Antibody side chains at a helical site on a DUF86 protein

A single glutamate sits at the centre of this site, a charged side chain on a helix with largely hydrophobic neighbours. It belongs to a bacterial DUF86 domain-containing protein, and the binder facing it is an antibody Fv, made of a heavy and a light variable domain. Everything said here about structure and binding comes from computed predictions, with nothing measured in the lab.

The target sequence: MSKHRDEKHYLSDILESIEAIEIYLEKISYEEFINDRKTYSATIRELEVIGEAVSKISDEIKAKYQDVLWQPIKDFRNKIVHEYFGIDYKMVWDIVKNELPILNSQISNIINDIV

The starting design: VH: EVQLVESGGGLVQPGGSLRLSCAASGFTFSKFKMNWVRQAPGKGLEWVGEIESESYEYTTHYAESVKGRFTISRDDSKNSLYLQMNSLKTEDTAVYYCARFGFGFIFPSDSPYFQMPWGQGTTVTVSS VL: DIVMTQTPLSLSVTPGQPASISCKSSQSLVYFMGKTYLNWVLQKPGQSPQRLIYEASNRASGVPDRFSGSGSGTDFTLKISRVEAEDVGVYYCMQILDLPTFGQGTKLEIK

In silico complex, binder last:
Amino acid sequence: MSKHRDEKHYLSDILESIEAIEIYLEKISYEEFINDRKTYSATIRELEVIGEAVSKISDEIKAKYQDVLWQPIKDFRNKIVHEYFGIDYKMVWDIVKNELPILNSQISNIINDIV
Amino acid sequence: EVQLVESGGGLVQPGGSLRLSCAASGFTFSKFKMNWVRQAPGKGLEWVGEIESESYEYTTHYAESVKGRFTISRDDSKNSLYLQMNSLKTEDTAVYYCARFGFGFIFPSDSPYFQMPWGQGTTVTVSS
Amino acid sequence: DIVMTQTPLSLSVTPGQPASISCKSSQSLVYFMGKTYLNWVLQKPGQSPQRLIYEASNRASGVPDRFSGSGSGTDFTLKISRVEAEDVGVYYCMQILDLPTFGQGTKLEIK
Repeated sequence: MSKHRDEKHYLSDILESIEAIEIYLEKISYEEFINDRKTYSATIRELEVIGEAVSKISDEIKAKYQDVLWQPIKDFRNKIVHEYFGIDYKMVWDIVKNELPILNSQISNIINDIV
Repeated sequence: EVQLVESGGGLVQPGGSLRLSCAASGFTFSKFKMNWVRQAPGKGLEWVGEIESESYEYTTHYAESVKGRFTISRDDSKNSLYLQMNSLKTEDTAVYYCARFGFGFIFPSDSPYFQMPWGQGTTVTVSS
Repeated sequence: DIVMTQTPLSLSVTPGQPASISCKSSQSLVYFMGKTYLNWVLQKPGQSPQRLIYEASNRASGVPDRFSGSGSGTDFTLKISRVEAEDVGVYYCMQILDLPTFGQGTKLEIK
């Protein structure tokens, strides 16, 4: 009961951050994104929140759902920070547009399974 | 499954025009950058150009050898990629492939989401 | 543009013997998360190209384990431990980190 509630909370945080990014980028072009520090900084912060939430997911869940790349997602923040001068905003945009929807689907499936 | 099928190849005279089509199925075409690659008889693969998805406002890029003569377009509602070829030269004679080149920054590049499908090719012959 | 240079351009191998193909890029293909954006592609006679190796060293699904890729940075190698008749074709190294570019191709033939 308590463990299920805690896991569902962290999984829901991931979905919330993905949705926030979708809202931030709604009707935003790539050109507008790279020229709007507020928007790309908020997007990067949400990616960090996702990584923090993944760090709190139990090893039991991670072992059961191995098609999710838990460790790379957890480490995303550290990789962005370490590549500060080389941050490729096209790469951030690609991840958000192409890879986060995959994660969204995977996390949604996990939440449905543990209910 | 994932399929790419080219059509529109044929025999055309130098200075002529031809339009190639590529029909996509088995994936969400509108989310992916698409490429044209060609291969002249007995030669290697040569990238021709690309068209980005709607997220990048359909921006195109071309190899120098075709710039100004070839135009790539797409119709996401029809899952179709096009190559308009104008002012054709004999050196444009080749098999033309459409292809999706994908990789993941987080996900492995061979994941189902980042596979690299190639079409079977369509032959363009530019000859008098 | 990232220039990809393959050697040799042609290779004639007795069945059961090893083969090795070298590829060199004009700039590093290592980027985000330490991934190497180098692929090896095989075009068998009369067929479309197919990916053999992704991220320099990982075999694509269905590729026999006699194929192996290695290297990092700018220098890459594809090895076939024991060449079989079905391995004939043209091998290309290819990068997609920037606008896609291919090596010249290495034609593998059976002696």

Binder residues carry H: for the heavy chain or L: for the light chain, and target residues have no prefix. Numbering runs sequentially along each chain and follows no antibody scheme.

The glutamate is E99. In the starting design, CDR-H3 forms hydrogen bonds to it from the backbone of H:F105, H:I106 and H:F107, whose side chains spread over the surrounding surface. From CDR-H2, H:Y56 lies against Y30, K90 and W93 and hydrogen bonds to D94, while CDR-L1 reaches the area around K79. Each step below edits the template, meaning the best design so far, and is judged against it.

Step 1 is L:F32->L in CDR-L1, which is predicted to impair binding. The phenylalanine rests against F76, K79, I80 and M91, whereas the leucine variant cannot be placed on the target with confidence. Leucine may cover this patch less well in the present setting, but there are no reliable new contacts to show it. The template is unchanged.

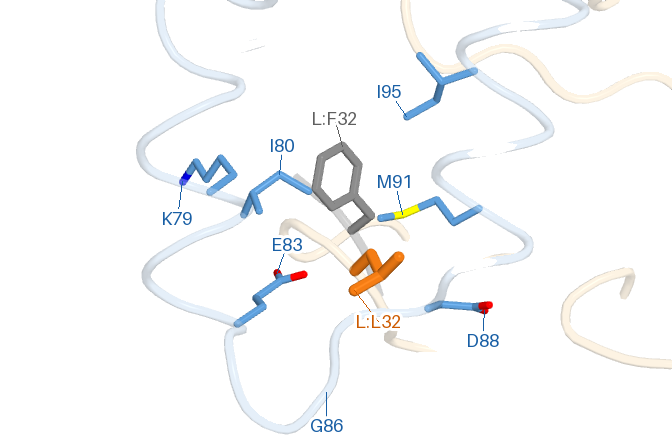
L:F32->L laid onto the template's pose near K79, I80 and M91, with the old side chain gray, the new one orange and target residues blue. Only one of the repeated predictions is pictured each time, with dashes for its possible hydrogen bonds; the text goes by what most predictions agree on, which may be fewer bonds.

With H:G104->A in CDR-H3, step 2 is less likely to bind, by the model. The glycine only grazes E99, and the variant has no dependable binding geometry. Glycine allows tight spacing and backbone angles that alanine disfavours, which may matter just ahead of the stretch that bonds to E99. Glycine stays.

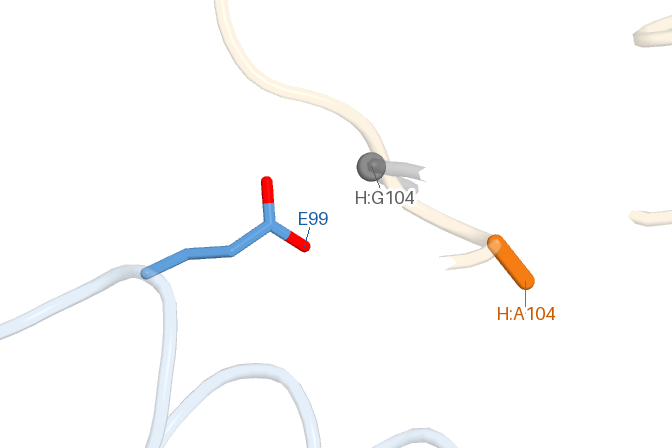
H:G104->A laid onto the template's pose, beside E99.

Step 3, H:P108->M further along CDR-H3, is predicted to diminish binding. Proline sits against L69, and with methionine the model is unsure how the proteins meet. One possibility is that the proline ring steadies the loop in a way a flexible methionine does not. The edit is dropped.

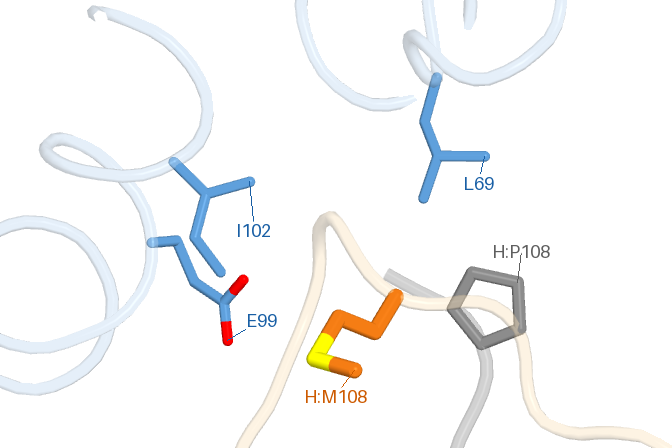
H:P108->M with L69, E99 and I102.

In step 4, H:F107->Y is predicted to be damaging. This CDR-H3 ring contacts L69, E99, I102 and Q106, and adding a hydroxyl leaves the complex uncertain. The likely difficulty is that a hydroxyl needs both room and a hydrogen-bond partner, which this spot may not offer. The template keeps phenylalanine.

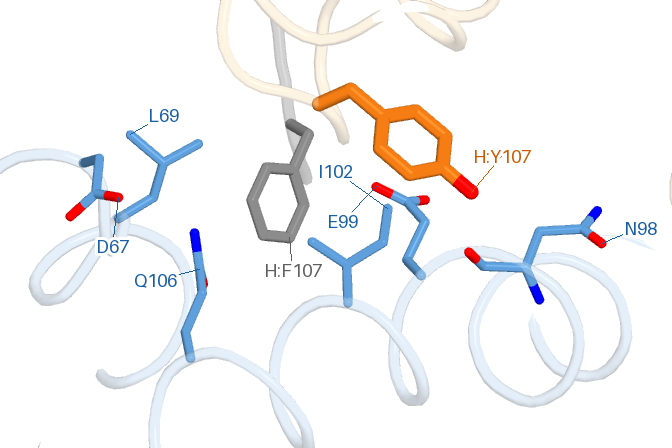
H:F107->Y laid onto the template's pose, among L69, E99, I102 and Q106.

Step 5 makes H:S55->F in CDR-H2, and the variant is predicted to bind worse. Serine lies at the very edge of contact with Y30, W93 and K97, and no trustworthy arrangement emerges with phenylalanine. A large ring may crowd a gap that suits a small residue, so serine remains.

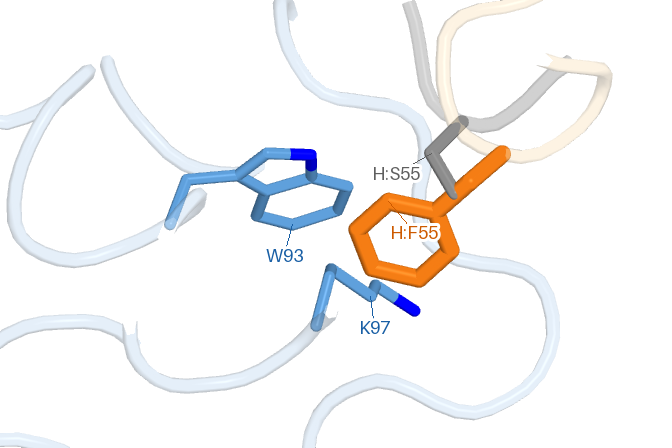
H:S55->F laid onto the template's pose, next to W93 and K97.

Step 6 combines H:F101->L and H:I106->F in CDR-H3 with L:F32->P, a set predicted to impair binding. In the template, H:F101 has no lasting target contact, H:I106 fits against F76, I95 and E99, and L:F32 covers its patch by K79. The variant does not dock convincingly, and the loss cannot be assigned to any one edit. None is carried forward.

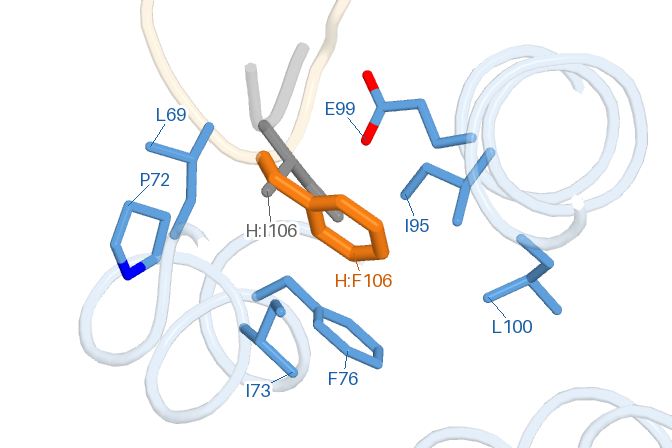
H:I106->F with P72, I73, F76, I95 and E99.

Step 7 is H:I106->N alone, which the model finds less likely to bind. Isoleucine offers a branched hydrocarbon to F76 and I95, while the asparagine variant has no reliable placement. Asparagine is similar in size but polar, and burying its amide against these residues would probably be costly. Isoleucine is retained.

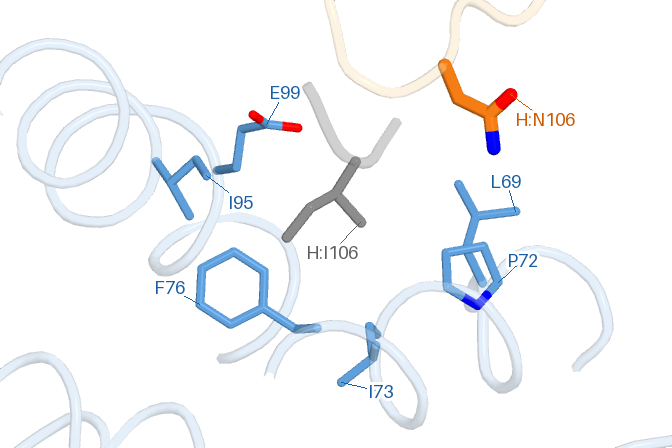
H:I106->N laid onto the template's pose, facing F76, I95 and E99.

Step 8, H:K31->R in CDR-H1, is predicted to improve binding. Lysine and arginine both merely brush N98, so the local contacts do not explain the gain. Elsewhere, H:I106 picks up P72 and I73, L:F32 reaches G86, and L:M33 loses P72, which suggests a subtle resettling of the loops. This variant becomes the template.

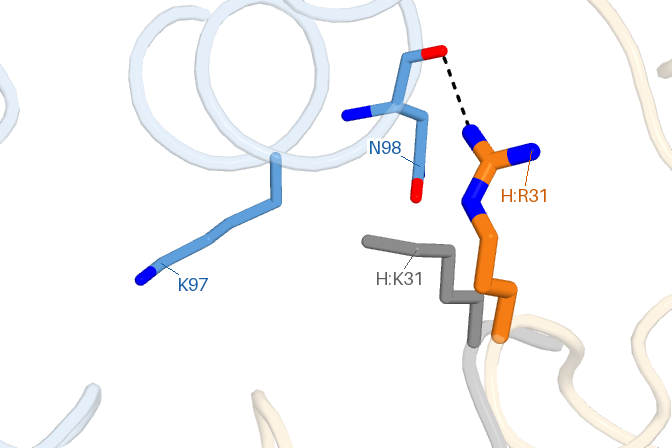
H:K31->R near K97 and N98.

In step 9, L:Y37->L in CDR-L1 is predicted to boost binding greatly. Neither residue keeps contact with the target, so the effect is presumably indirect, perhaps through how a smaller side chain lets the binder's loops sit. H:R31 now packs against N98 and H:Y56 against D94, while H:I106 gives up P72 and I95 and L:F32 leaves F76. These mixed changes do not account for so large a gain. The leucine joins the template.

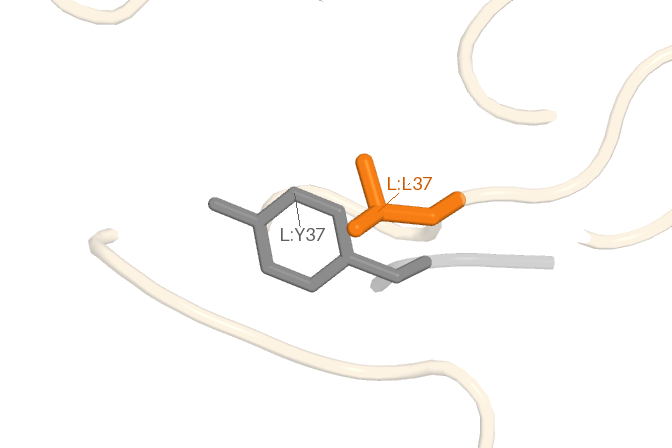
L:Y37->L, with no target residue close enough to be drawn.

Step 10 is H:P108->K, and it is predicted to bind far worse. Lysine touches L69 just as proline does and finds no further partner. Although L:F32 gains contact with I80, H:F107 loses both its backbone hydrogen bond to E99 and its contact with Q106, and H:F114 comes away from E99. Here the edit seems to unsettle CDR-H3 without offering a new anchor, and it is set aside.

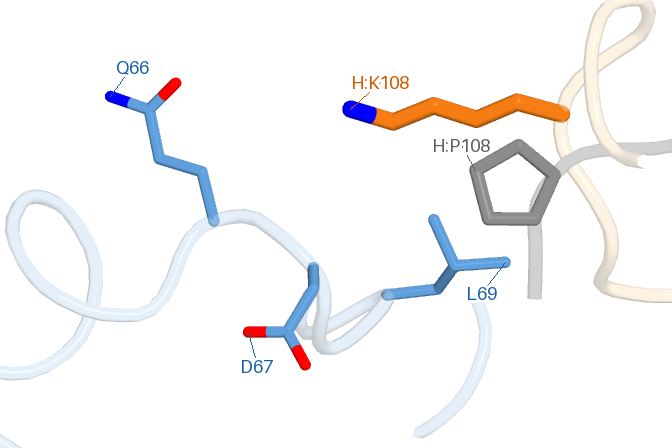
H:P108->K with Q66, D67 and L69.

Step 11 joins H:P108->K to the CDR-L1 edits L:V30->L and L:F32->P, and together they are predicted to be advantageous. Where proline meets only L69, lysine now lies along Q66, D67 and L69. Its side chain hydrogen bonds to the backbone of Q66, and its own backbone pairs with that of D67. A target loop can offer such bonds because its backbone is not tied up in a helix. Nearby, H:S111 also settles against D67.

On the light chain, neither valine nor leucine at position 30 holds a target contact. L:F32 is by now only skimming K79, so it has little to lose. Its replacement skims H82, and L:M33 gains M91. Set beside step 10, this suggests that one or both light-chain edits let the lysine sit differently, though their shares cannot be separated. All three edits enter the template.

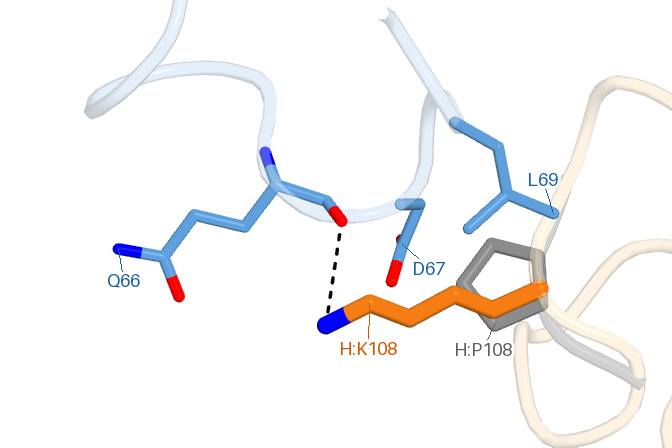
H:P108->K in the combined variant, with Q66, D67 and L69.

Step 12 rewrites CDR-H3 with H:G104->H, H:F105->M and H:K108->Y, which is predicted to be severely damaging. The edits replace the glycine near E99, the ring on M91 and I95, and the lysine bonded to Q66, and no credible complex results. Bulk at H:G104 is a suspect given step 2, but any of the three could contribute. The template stands.

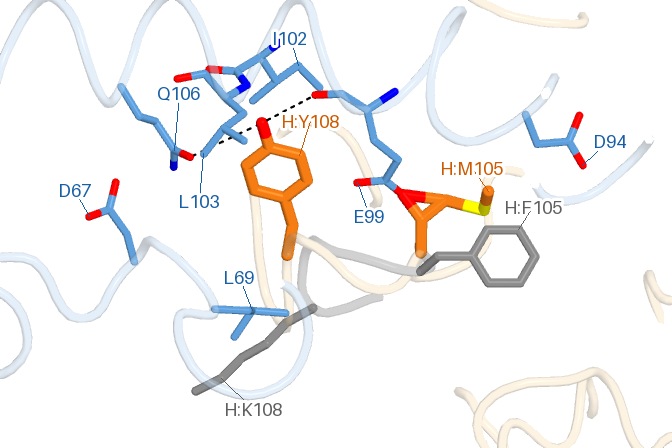
H:F105->M and H:K108->Y with D67, L69, D94, E99 and I102.

With L:Y31->T in CDR-L1, step 13 is much less likely to bind, by the model. Tyrosine has only glancing contact with D88 and M91, and threonine has none that lasts. H:F105 gains D94, but H:K108 loses its hydrogen bond to Q66. The penalty is large for such a light touch, so the ring may help support the neighbouring loops. Tyrosine stays.

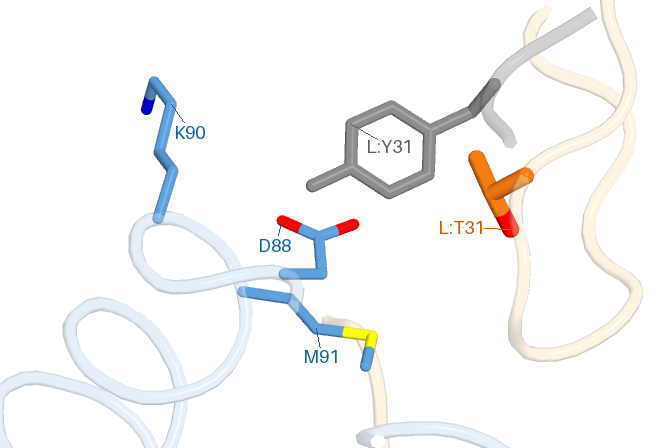
L:Y31->T near D88, K90 and M91.

Step 14, H:Y56->V in CDR-H2, is predicted to diminish binding. Tyrosine spans Y30, K90, W93 and D94 and hydrogen bonds to D94, whereas valine scarcely reaches W93. This patch appears to suit a broad ring with a polar tip, and valine supplies neither. The edit is not kept.

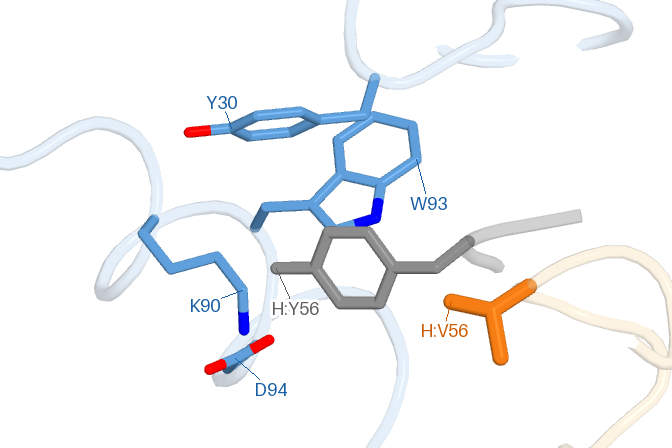
H:Y56->V with Y30, K90, W93 and D94.

Step 15 makes H:S111->G, H:Y113->E and H:F114->W in CDR-H3, and is predicted to impair binding sharply. In the template, the serine meets D67, the tyrosine lies on I102 and bonds to Q106, and the phenylalanine rests against E99. None of the replacements holds onto the target. H:K108 also loses its bond to Q66, H:F107 leaves D67, and H:R31 leaves P101. A new glutamate may be unwelcome near an acidic site, but no edit is tested alone. All three are discarded.

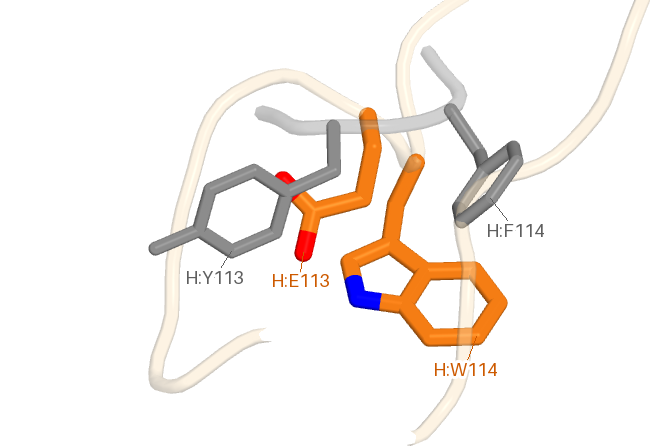
H:F114->W and H:Y113->E, with the old binder laid onto the new pose and no target residue close enough to be drawn.

Step 16 brings together H:R31->F, H:K108->M and H:P112->I, and the result is predicted to bind much worse. In CDR-H1, phenylalanine meets N98 and I102 where arginine meets P101. In CDR-H3, methionine touches L69 and I102 but makes none of the lysine's bonds to Q66 and D67, and isoleucine loses the proline's faint contact with D67. The binder shifts, bringing H:F107 onto I73, F76 and I95, while H:Y56 loses K90 and H:F105 loses I95 and its bond to E99. The new hydrophobic contacts apparently fail to repay what is lost, and the template is unchanged.

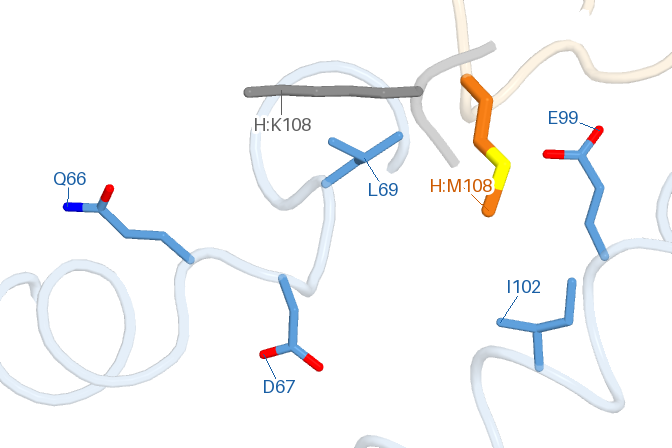
H:K108->M with Q66, D67, L69 and I102.

Step 17 is H:F105->I in CDR-H3, which is predicted to improve binding. Isoleucine keeps the contacts with M91 and I95 and the backbone bond to E99, and it adds packing against D94 and E99. L:Y31 and L:P32 close in on M91 and H:F114 gains I102, although H:R31 loses P101. The more compact hydrophobic side chain may let the surfaces fit more closely. The edit is kept.

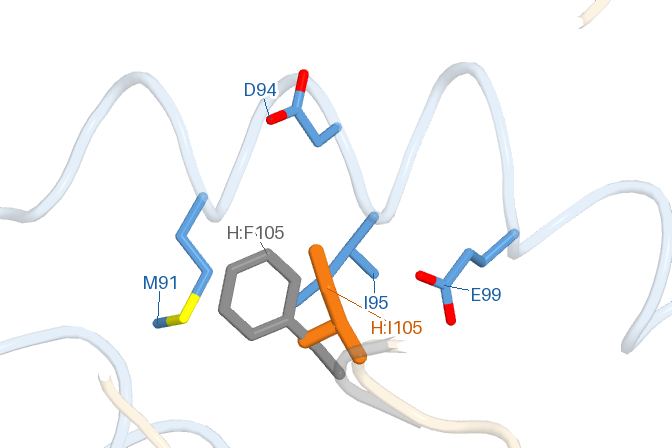
H:F105->I with M91, D94, I95 and E99.

The best design overall is this last template, carrying H:K31->R, H:F105->I, H:P108->K, L:V30->L, L:F32->P and L:Y37->L. It is predicted to bind far better than the start, and its interface is modelled with confidence.

Its sequence: VH: EVQLVESGGGLVQPGGSLRLSCAASGFTFSRFKMNWVRQAPGKGLEWVGEIESESYEYTTHYAESVKGRFTISRDDSKNSLYLQMNSLKTEDTAVYYCARFGFGIIFKSDSPYFQMPWGQGTTVTVSS VL: DIVMTQTPLSLSVTPGQPASISCKSSQSLLYPMGKTLLNWVLQKPGQSPQRLIYEASNRASGVPDRFSGSGSGTDFTLKISRVEAEDVGVYYCMQILDLPTFGQGTKLEIK

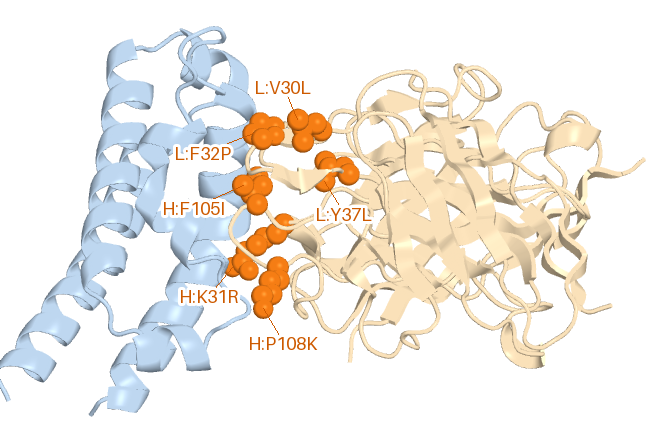
The whole final complex, with the target pale blue, the binder pale orange and side chains that differ from the start as orange spheres.

For this target, the predictions favour a CDR-H3 that offers backbone hydrogen bonds to E99 and surrounds it with hydrophobic side chains: H:I105 on M91 and I95, H:I106 on I73, F76 and I95, and H:F107 on V68, I102 and L103. Around this core they favour aromatic residues, with H:Y56 bonding to D94, H:Y113 bonding to Q106, H:F114 against E99 and I102, and L:Y31 beside M91. H:K108 ties the loop to the backbone of Q66 and D67, but is favoured only in the company of the L:L30 and L:P32 pair. H:R31 and especially L:L37 are predicted to help despite little or no direct contact.

The same predictions argue against enlarging H:G104 or H:S55, adding polar groups at H:I106 or H:F107, and shortening H:Y56 or L:Y31. They also disfavour replacing H:P108 unless the new residue gains a hold on the target's loop, and that depends on the rest of the binder.